The target is a ribbon-helix-helix protein of the CopG family, from Acidobacteriaceae.

Target sequence: MRVLPNTETRTLEDRLSRSKSRPARAYVAQARVTGPEQHELESAARRQGKALSEWARDVLLREARHSSGDAVFTELIATRMLMVNLLKPLALGEKVSPAWITEAMTMVRKEKHKAAQEVMQQYTQAAGKE

Starting binder sequence: SEFEERLRRRFDDQFELVRFLRDPEVKNDPADLAELRRKLKRLFDLDLDDEGVKRIVAGIPSTDFDALEAAYRAAKRAR

The two are predicted to dock like this:
Amino acid sequence: MRVLPNTETRTLEDRLSRSKSRPARAYVAQARVTGPEQHELESAARRQGKALSEWARDVLLREARHSSGDAVFTELIATRMLMVNLLKPLALGEKVSPAWITEAMTMVRKEKHKAAQEVMQQYTQAAGKE
Amino acid sequence: SEFEERLRRRFDDQFELVRFLRDPEVKNDPADLAELRRKLKRLFDLDLDDEGVKRIVAGIPSTDFDALEAAYRAAKRAR
Repeated sequence: MRVLPNTETRTLEDRLSRSKSRPARAYVAQARVTGPEQHELESAARRQGKALSEWARDVLLREARHSSGDAVFTELIATRMLMVNLLKPLALGEKVSPAWITEAMTMVRKEKHKAAQEVMQQYTQAAGKE
Repeated sequence: SEFEERLRRRFDDQFELVRFLRDPEVKNDPADLAELRRKLKRLFDLDLDDEGVKRIVAGIPSTDFDALEAAYRAAKRAR
């Protein structure tokens, strides 16, 4: 006497299929990694309870979107860059003309996002090394 | 985050130092110069002697910091 698999299993499959009916993930973003790197990435995903592929997708998208992230922090860094670029010539006895200020503001506008990312990375690494 | 708040506080200290230097009542007291030199090194990584600090103090009144103050105000307040 043996009970055949019933249609209730198909109902559960329907719920899983609904999750699978999201927009297709037709592309792969990938990089080759070493064995130790693979282990490190797998451990990070496991700590968050995620499969490696889902974790990696989340991290890559977060990083891609982070470049437009905290606008307030980026403007604070831009203001700091401008202050330093004004204080240095003053310390040398040079006059800071309006044209110089305009050039400094233009340079800061171009570099502020990269500078903000570098500053955040530095403080994150310093805080995490202990 | 806690370190982000520390960075914002450090930024406030930097701006407050610049505002202090713009105050026309700032004097060239030797004790003030030594303190300003230490603050400029700590906050801006500028390694100055007393003459460099005096040059900054002398040059700031003729420097247009309006754009800097506007940027600071915008960064501090939600808009």

All structures and binding effects described here were predicted by computation, and none was measured.

## Step 1: Phe44Leu

Were the binder to take on Phe44Leu, the predicted result was a large improvement in binding. The starting design could not be placed reliably on the target. With leucine at this position in its second helix, the binder found a defined placement, in which Leu44 lay against target Met83 and Val84 and made a backbone hydrogen bond to target Arg80. The smaller side chain probably fitted where a rigid aromatic ring could not. This variant became the working design.

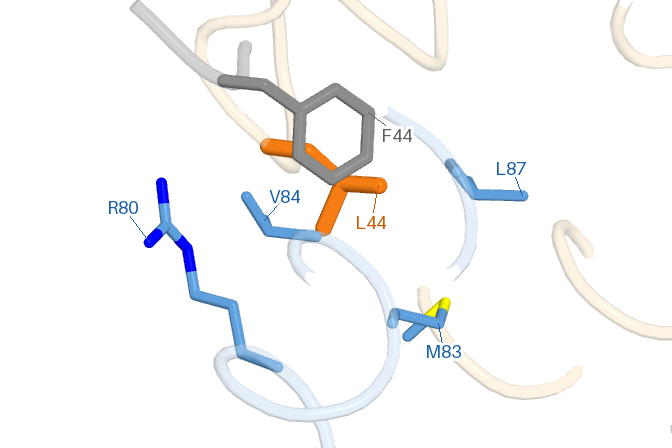
Phe44Leu is shown near target Arg80, Met83, Val84 and Leu87, with the old side chain gray, the new one orange and the target's residues blue. Dashes in these pictures mark polar contacts in a single prediction; a bond that most other predictions lack is treated as absent in the text.

## Step 2: Ile60Leu

After Ile60Leu, predicted binding was essentially unchanged. Ile60, in the binder's third helix, only grazed target Leu87 and Leu90, and leucine grazed Leu90 alone. Binder Leu46 also lost its contact with target Leu87. Exchanging two similar hydrophobic residues apparently mattered little at so marginal a site, and the working design kept Ile60.

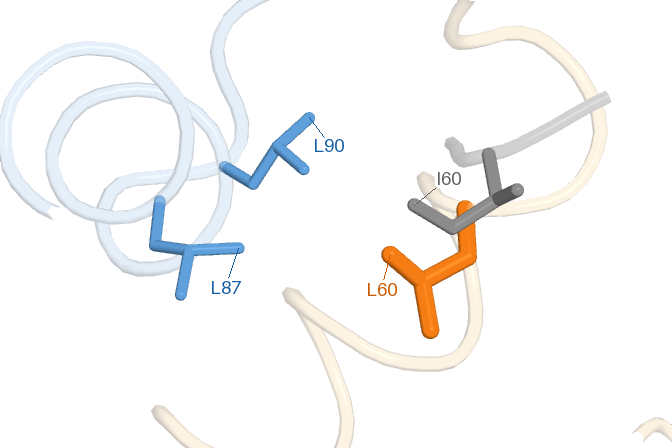
Ile60Leu is shown beside target Leu87 and Leu90.

## Step 3: Arg79Glu

The Arg79Glu variant was predicted to lose affinity for the target. Arg79, the binder's last residue, rested against target Val72, whereas glutamate scarcely reached it. Arginine's long hydrocarbon stem can cover a nonpolar surface, so the shorter side chain may explain the loss, although the reversal of charge could also have contributed. Arg79 was retained.

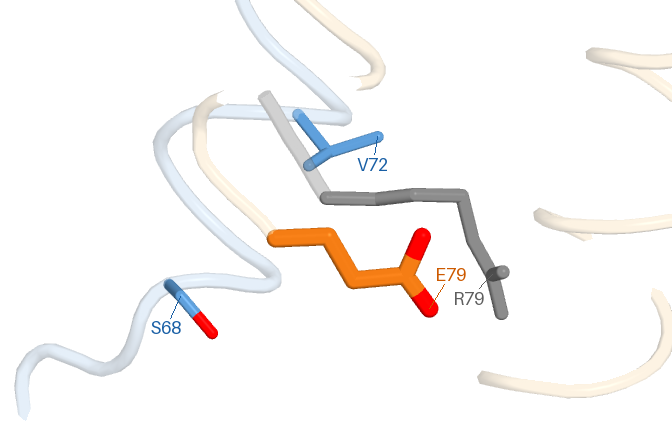
Arg79Glu is shown with target Ser68 and Val72.

## Step 4: Gln14Phe

Gln14Phe was evaluated for its effect on binding, and the prediction was unfavorable. Gln14, in the binder's first helix, lay against target Leu76 and Arg80. Phenylalanine kept both contacts and added target Met83, but there were losses elsewhere: the backbone hydrogen bond from binder Leu44 to target Arg80, and the contacts of binder Leu46 with target Leu87 and binder Tyr72 with target Thr79. The ring seemed to gain local contact by disturbing the wider fit, so the substitution was set aside.

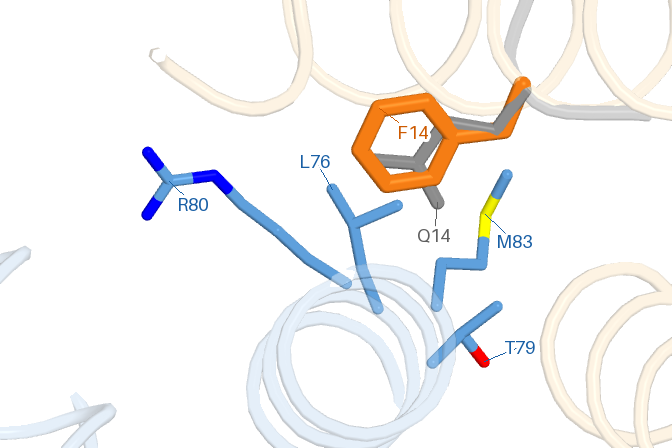
Gln14Phe is shown among target Leu76, Thr79, Arg80 and Met83.

## Step 5: Leu46Met

Introducing Leu46Met lowered the binder's predicted affinity. Leu46, in the loop after the second helix, sat against target Leu87 and Lys88. Methionine kept Lys88 but gave up Leu87 for target Ala91 and Leu92.

The changes spread across the interface. Binder Arg10 gained a hydrogen bond to target Tyr123 but left target Leu76, and binder Leu43 met target Met83 and Val84. Binder Phe11 lost target Val72, and binder Leu44 lost its hydrogen bond to target Arg80. The longer, unbranched side chain may have seated the binder less well, and Leu46 stayed.

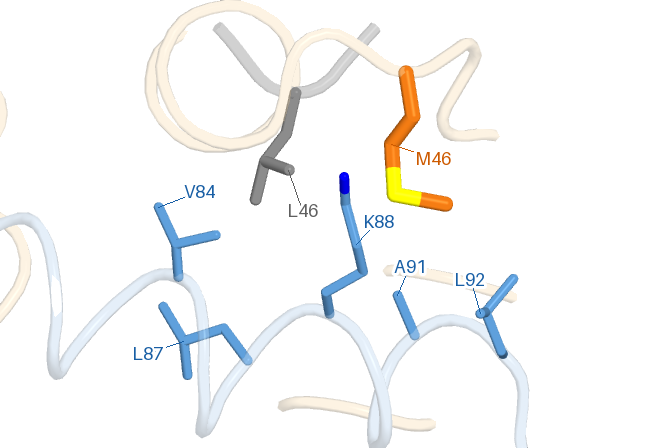
Leu46Met is shown with target Val84, Leu87, Lys88, Ala91 and Leu92.

## Step 6: Arg55Tyr

The next substitution, Arg55Tyr, greatly worsened predicted binding. Arg55, in the binder's third helix, leaned on target Ala91 and hydrogen-bonded to its backbone near the end of a target helix. Such helix ends expose carbonyl oxygens that suit arginine's positively charged tip. With tyrosine, no reliable complex was predicted, perhaps because it could not reproduce that interaction. The working design kept Arg55.

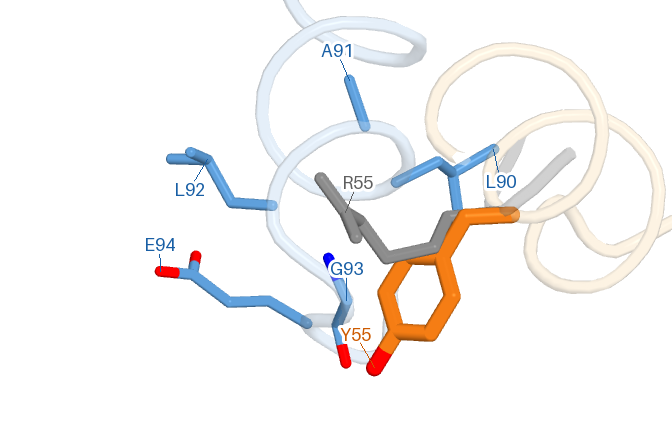
Arg55Tyr is shown near target Leu90, Ala91, Leu92, Gly93 and Glu94, with the variant laid onto the earlier design's pose.

## Step 7: Val18Trp

With Val18Trp in the binder, the predicted result was an improvement in binding. Both valine and tryptophan at this first-helix position made only glancing contact with target Met83. Elsewhere, binder Ala67 gained a contact with target Met105, while binder Phe11 lost target Val72 and binder Phe65 lost target Leu87. These changes did not clearly explain the gain, which may have been an indirect effect on how the binder's helices sat together. Trp18 entered the working design.

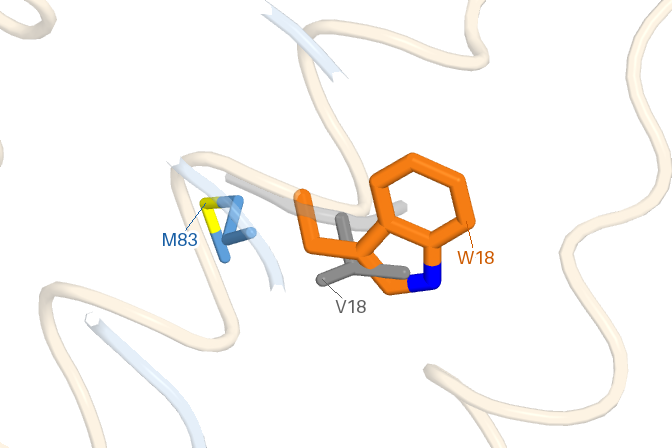
Val18Trp is shown beside target Met83.

## Step 8: Ala75Ile

Following Ala75Ile, computed binding to the target improved. Ala75, in the binder's fourth helix, was barely within reach of target Thr79. Isoleucine extended far enough to nestle against target Glu75 and Leu76. Its larger nonpolar side chain probably filled space that alanine had left open, covering the leucine and the hydrocarbon portion of the glutamate. Ile75 was carried forward with Leu44 and Trp18.

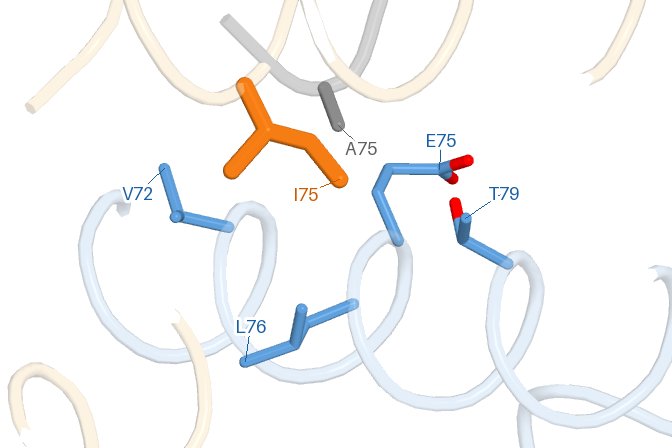
Ala75Ile is shown with target Val72, Glu75, Leu76 and Thr79.

## Step 9: Ala67Met

The Ala67Met variant was expected to lose affinity. Ala67, also in the fourth helix, already touched target Met105. Methionine kept that contact and added target Ile101, while binder Phe3 gained target Tyr123 and binder Leu44 settled against target Arg80. The added contacts did not account for the loss, though a long side chain may have been crowded where alanine already reached the target. Ala67 was retained.

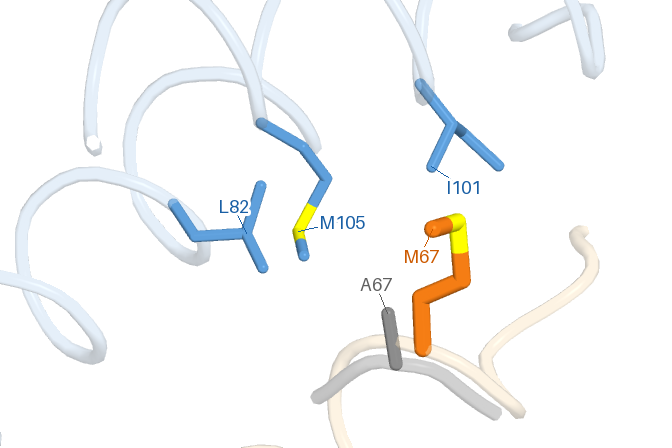
Ala67Met is shown near target Leu82, Ile101 and Met105.

## Step 10: Leu46Ile

When Leu46Ile was evaluated, the binding prediction was strongly unfavorable. Isoleucine in this binder loop kept target Lys88 but exchanged target Leu87 for Val84. Binder Leu44 gained contact with target Arg80, but binder Arg10 lost target Ile77 and binder Asp64 lost target Ile101.

Methionine and isoleucine were both hydrophobic replacements of about leucine's size, which suggested that the site depended on shape. Both missed Leu87, but that alone was an incomplete explanation, since the same contact disappeared in step 2 without a clear penalty. Leu46 stayed.

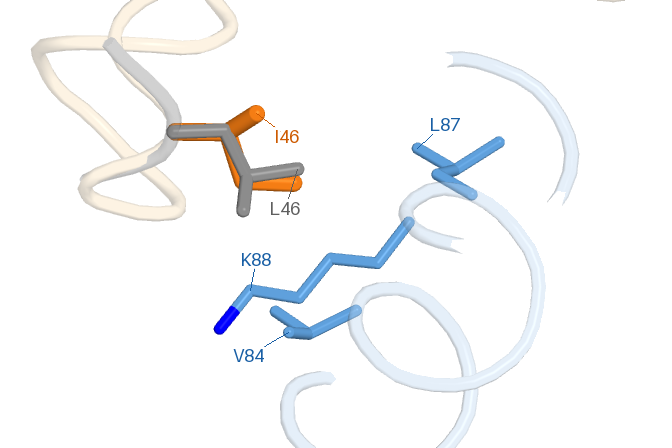
Leu46Ile is shown against target Val84, Leu87 and Lys88.

## Step 11: Leu40Phe

Introducing Leu40Phe reduced the binder's modelled affinity. Leu40, in the second helix, only brushed target Leu87. Phenylalanine made firmer contact with it, and binder Leu46 gained target Val84. However, binder Arg6, Arg10 and Leu48 lost their contacts with target Tyr123, Ile77 and Ala91, respectively. As in step 4, an aromatic ring appeared to improve local packing at the expense of the rest of the interface. The substitution was not kept.

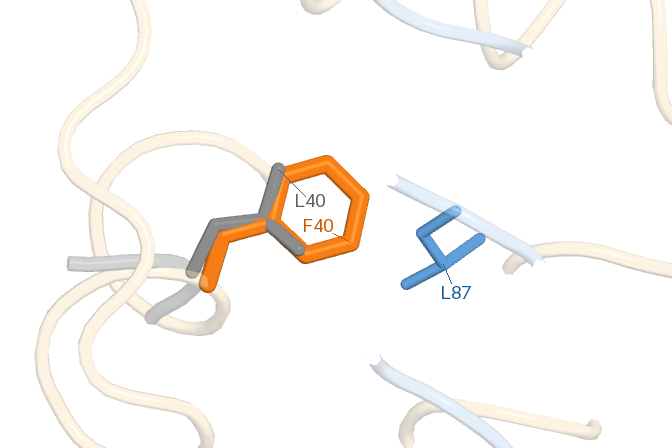
Leu40Phe is shown beside target Leu87.

## Step 12: Thr63Glu

The substitution Thr63Glu made predicted binding far worse. Thr63, in the loop before the binder's fourth helix, rested on Val96 in a target loop. With glutamate, the binder could no longer be positioned with confidence. A longer, negatively charged side chain was probably a poor partner for the nonpolar valine, and it may also have altered the binder's loop. Thr63 was retained.

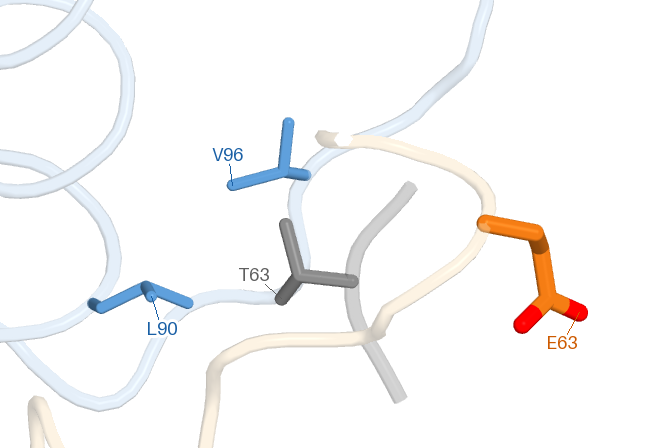
Thr63Glu is shown near target Leu90 and Val96, with the variant laid onto the earlier design's pose.

## Step 13: Arg55Val

Were the binder to adopt Arg55Val, the predicted result was a large loss of binding. Arginine had supplied both side-chain contact and a backbone hydrogen bond at target Ala91, and the valine variant yielded no dependable complex. Since small valine and bulky tyrosine fared alike, excess size could not be the shared cause. The likelier requirement was arginine's long reach combined with its charged, hydrogen-bonding tip. Arg55 again stayed.

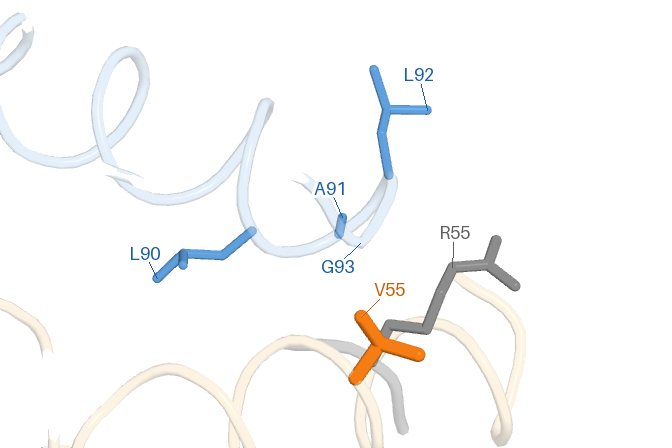
Arg55Val is shown with target Leu90, Ala91, Leu92 and Gly93.

## Step 14: Leu7Gln

After Leu7Gln, computed binding remained about the same. Leu7, in the binder's first helix, lay against target Val72 and Phe73. Glutamine preserved both contacts and added a hydrogen bond to the backbone of Phe73. Binder Trp18 made fuller contact with target Met83, but binder Gln14 lost its hydrogen bond to the backbone of target Leu76. The gains and losses may simply have balanced, and the working design kept Leu7.

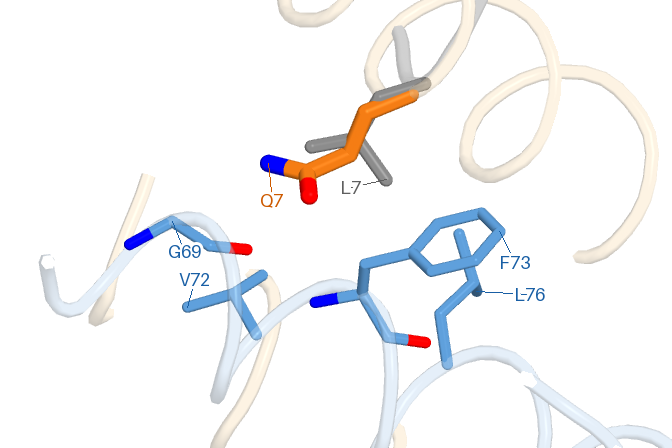
Leu7Gln is shown among target Gly69, Val72, Phe73 and Leu76.

## Step 15: Arg8Leu

The Arg8Leu variant was predicted to keep roughly the affinity of the working design. Neither residue at this first-helix position made lasting contact with the target, which probably explained why removing the charge had so little effect. Binder Leu17 lost its contact with target Met83 at no evident cost. The substitution was not adopted.

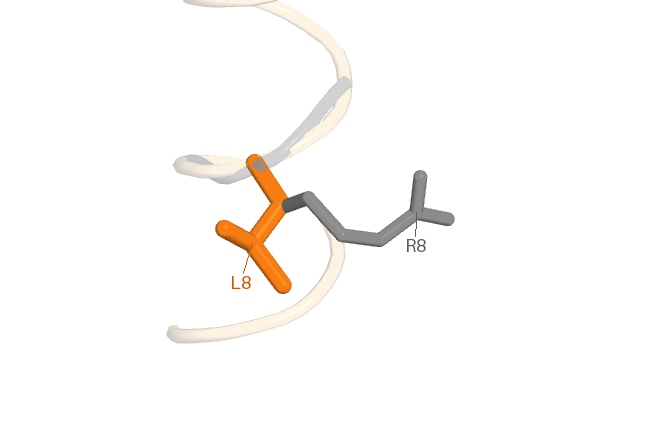
Arg8Leu is shown with no target residue close enough to be drawn.

## Step 16: Glu2Gly

Glu2Gly was evaluated for its effect on binding, and the prediction was neutral. Glu2, at the start of the binder's first helix, only skimmed target Ala127, and glycine made no persistent contact. Glycine can destabilize a helix, but so near the chain's end there was probably little to lose. Glu2 remained.

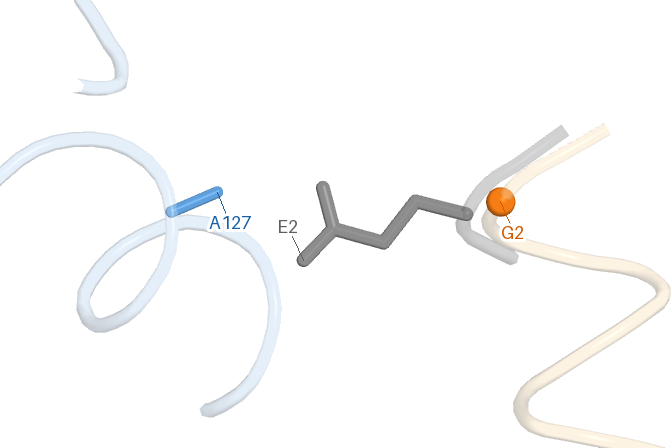
Glu2Gly is shown near target Ala127.

## Step 17: Leu43Val

Introducing Leu43Val left the binder's predicted affinity about where it was. Leu43, in the second helix, engaged target Arg80 through a backbone hydrogen bond, and valine preserved it. A bond made by the main chain can survive a change of side chain, which likely explained the tolerance. The working design kept Leu43.

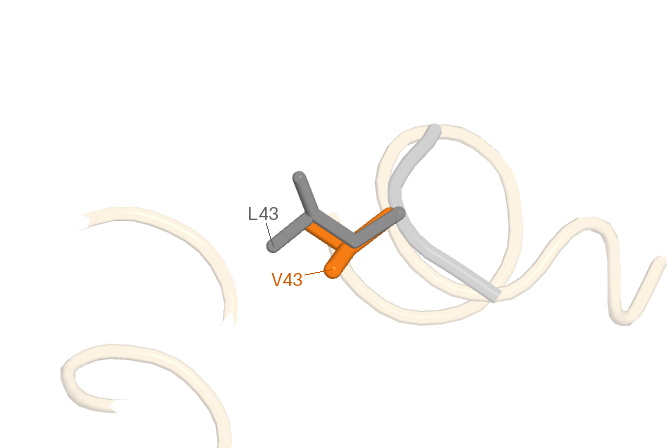
Leu43Val is shown with no target residue near enough to be drawn.

## What the target wants from a binder

The best design overall carried Phe44Leu, Val18Trp and Ala75Ile. It formed a confidently modelled interface and was predicted to bind far better than the starting design.

Final binder sequence: SEFEERLRRRFDDQFELWRFLRDPEVKNDPADLAELRRKLKRLLDLDLDDEGVKRIVAGIPSTDFDALEAAYRAIKRAR

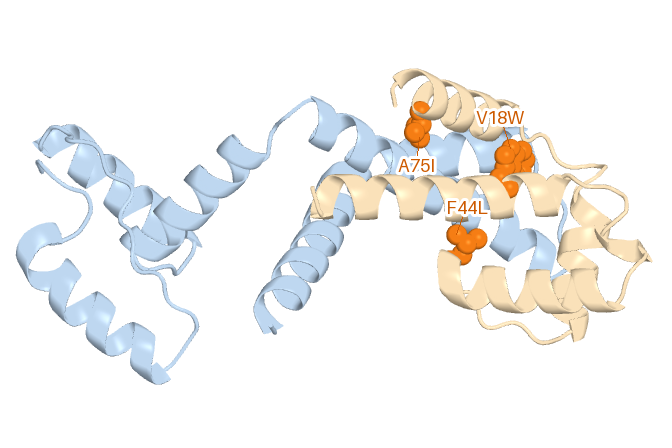
The whole final complex is shown with the target pale blue, the binder pale orange and the side chains that differ from the start as orange spheres.

The predictions favored well-fitted nonpolar side chains along the target helix running from Val72 to Ala91. On the binder, these included leucine at 44 against target Met83 and Val84, leucine at 46 against target Leu87 and Lys88, and isoleucine at 75 against target Glu75 and Leu76. Tryptophan was favored at binder position 18, for reasons the contacts left unclear. Binder Phe3, Phe11, Leu17, Leu21, Ile56, Phe65, Leu68 and Tyr72 supplied further packing, but were never varied.

Among polar residues, the predictions most strongly favored binder Arg55, bonded to the backbone of target Ala91, and binder Thr63 against target Val96. They also preferred glutamine at binder position 14, beside target Leu76 and Arg80, and arginine at 79, near target Val72. The backbones of binder residues 43 and 44 held target Arg80. Binder positions 2, 7, 8, 43 and 60 each tolerated the one substitution tried.

The changes to avoid in the binder, according to the predictions, were phenylalanine at 14, 40 or 44, methionine or isoleucine at 46, tyrosine or valine at 55, methionine at 67, and glutamate at 63 or 79. Added bulk was favored only at certain sites, and a new local contact was no guarantee of better predicted binding.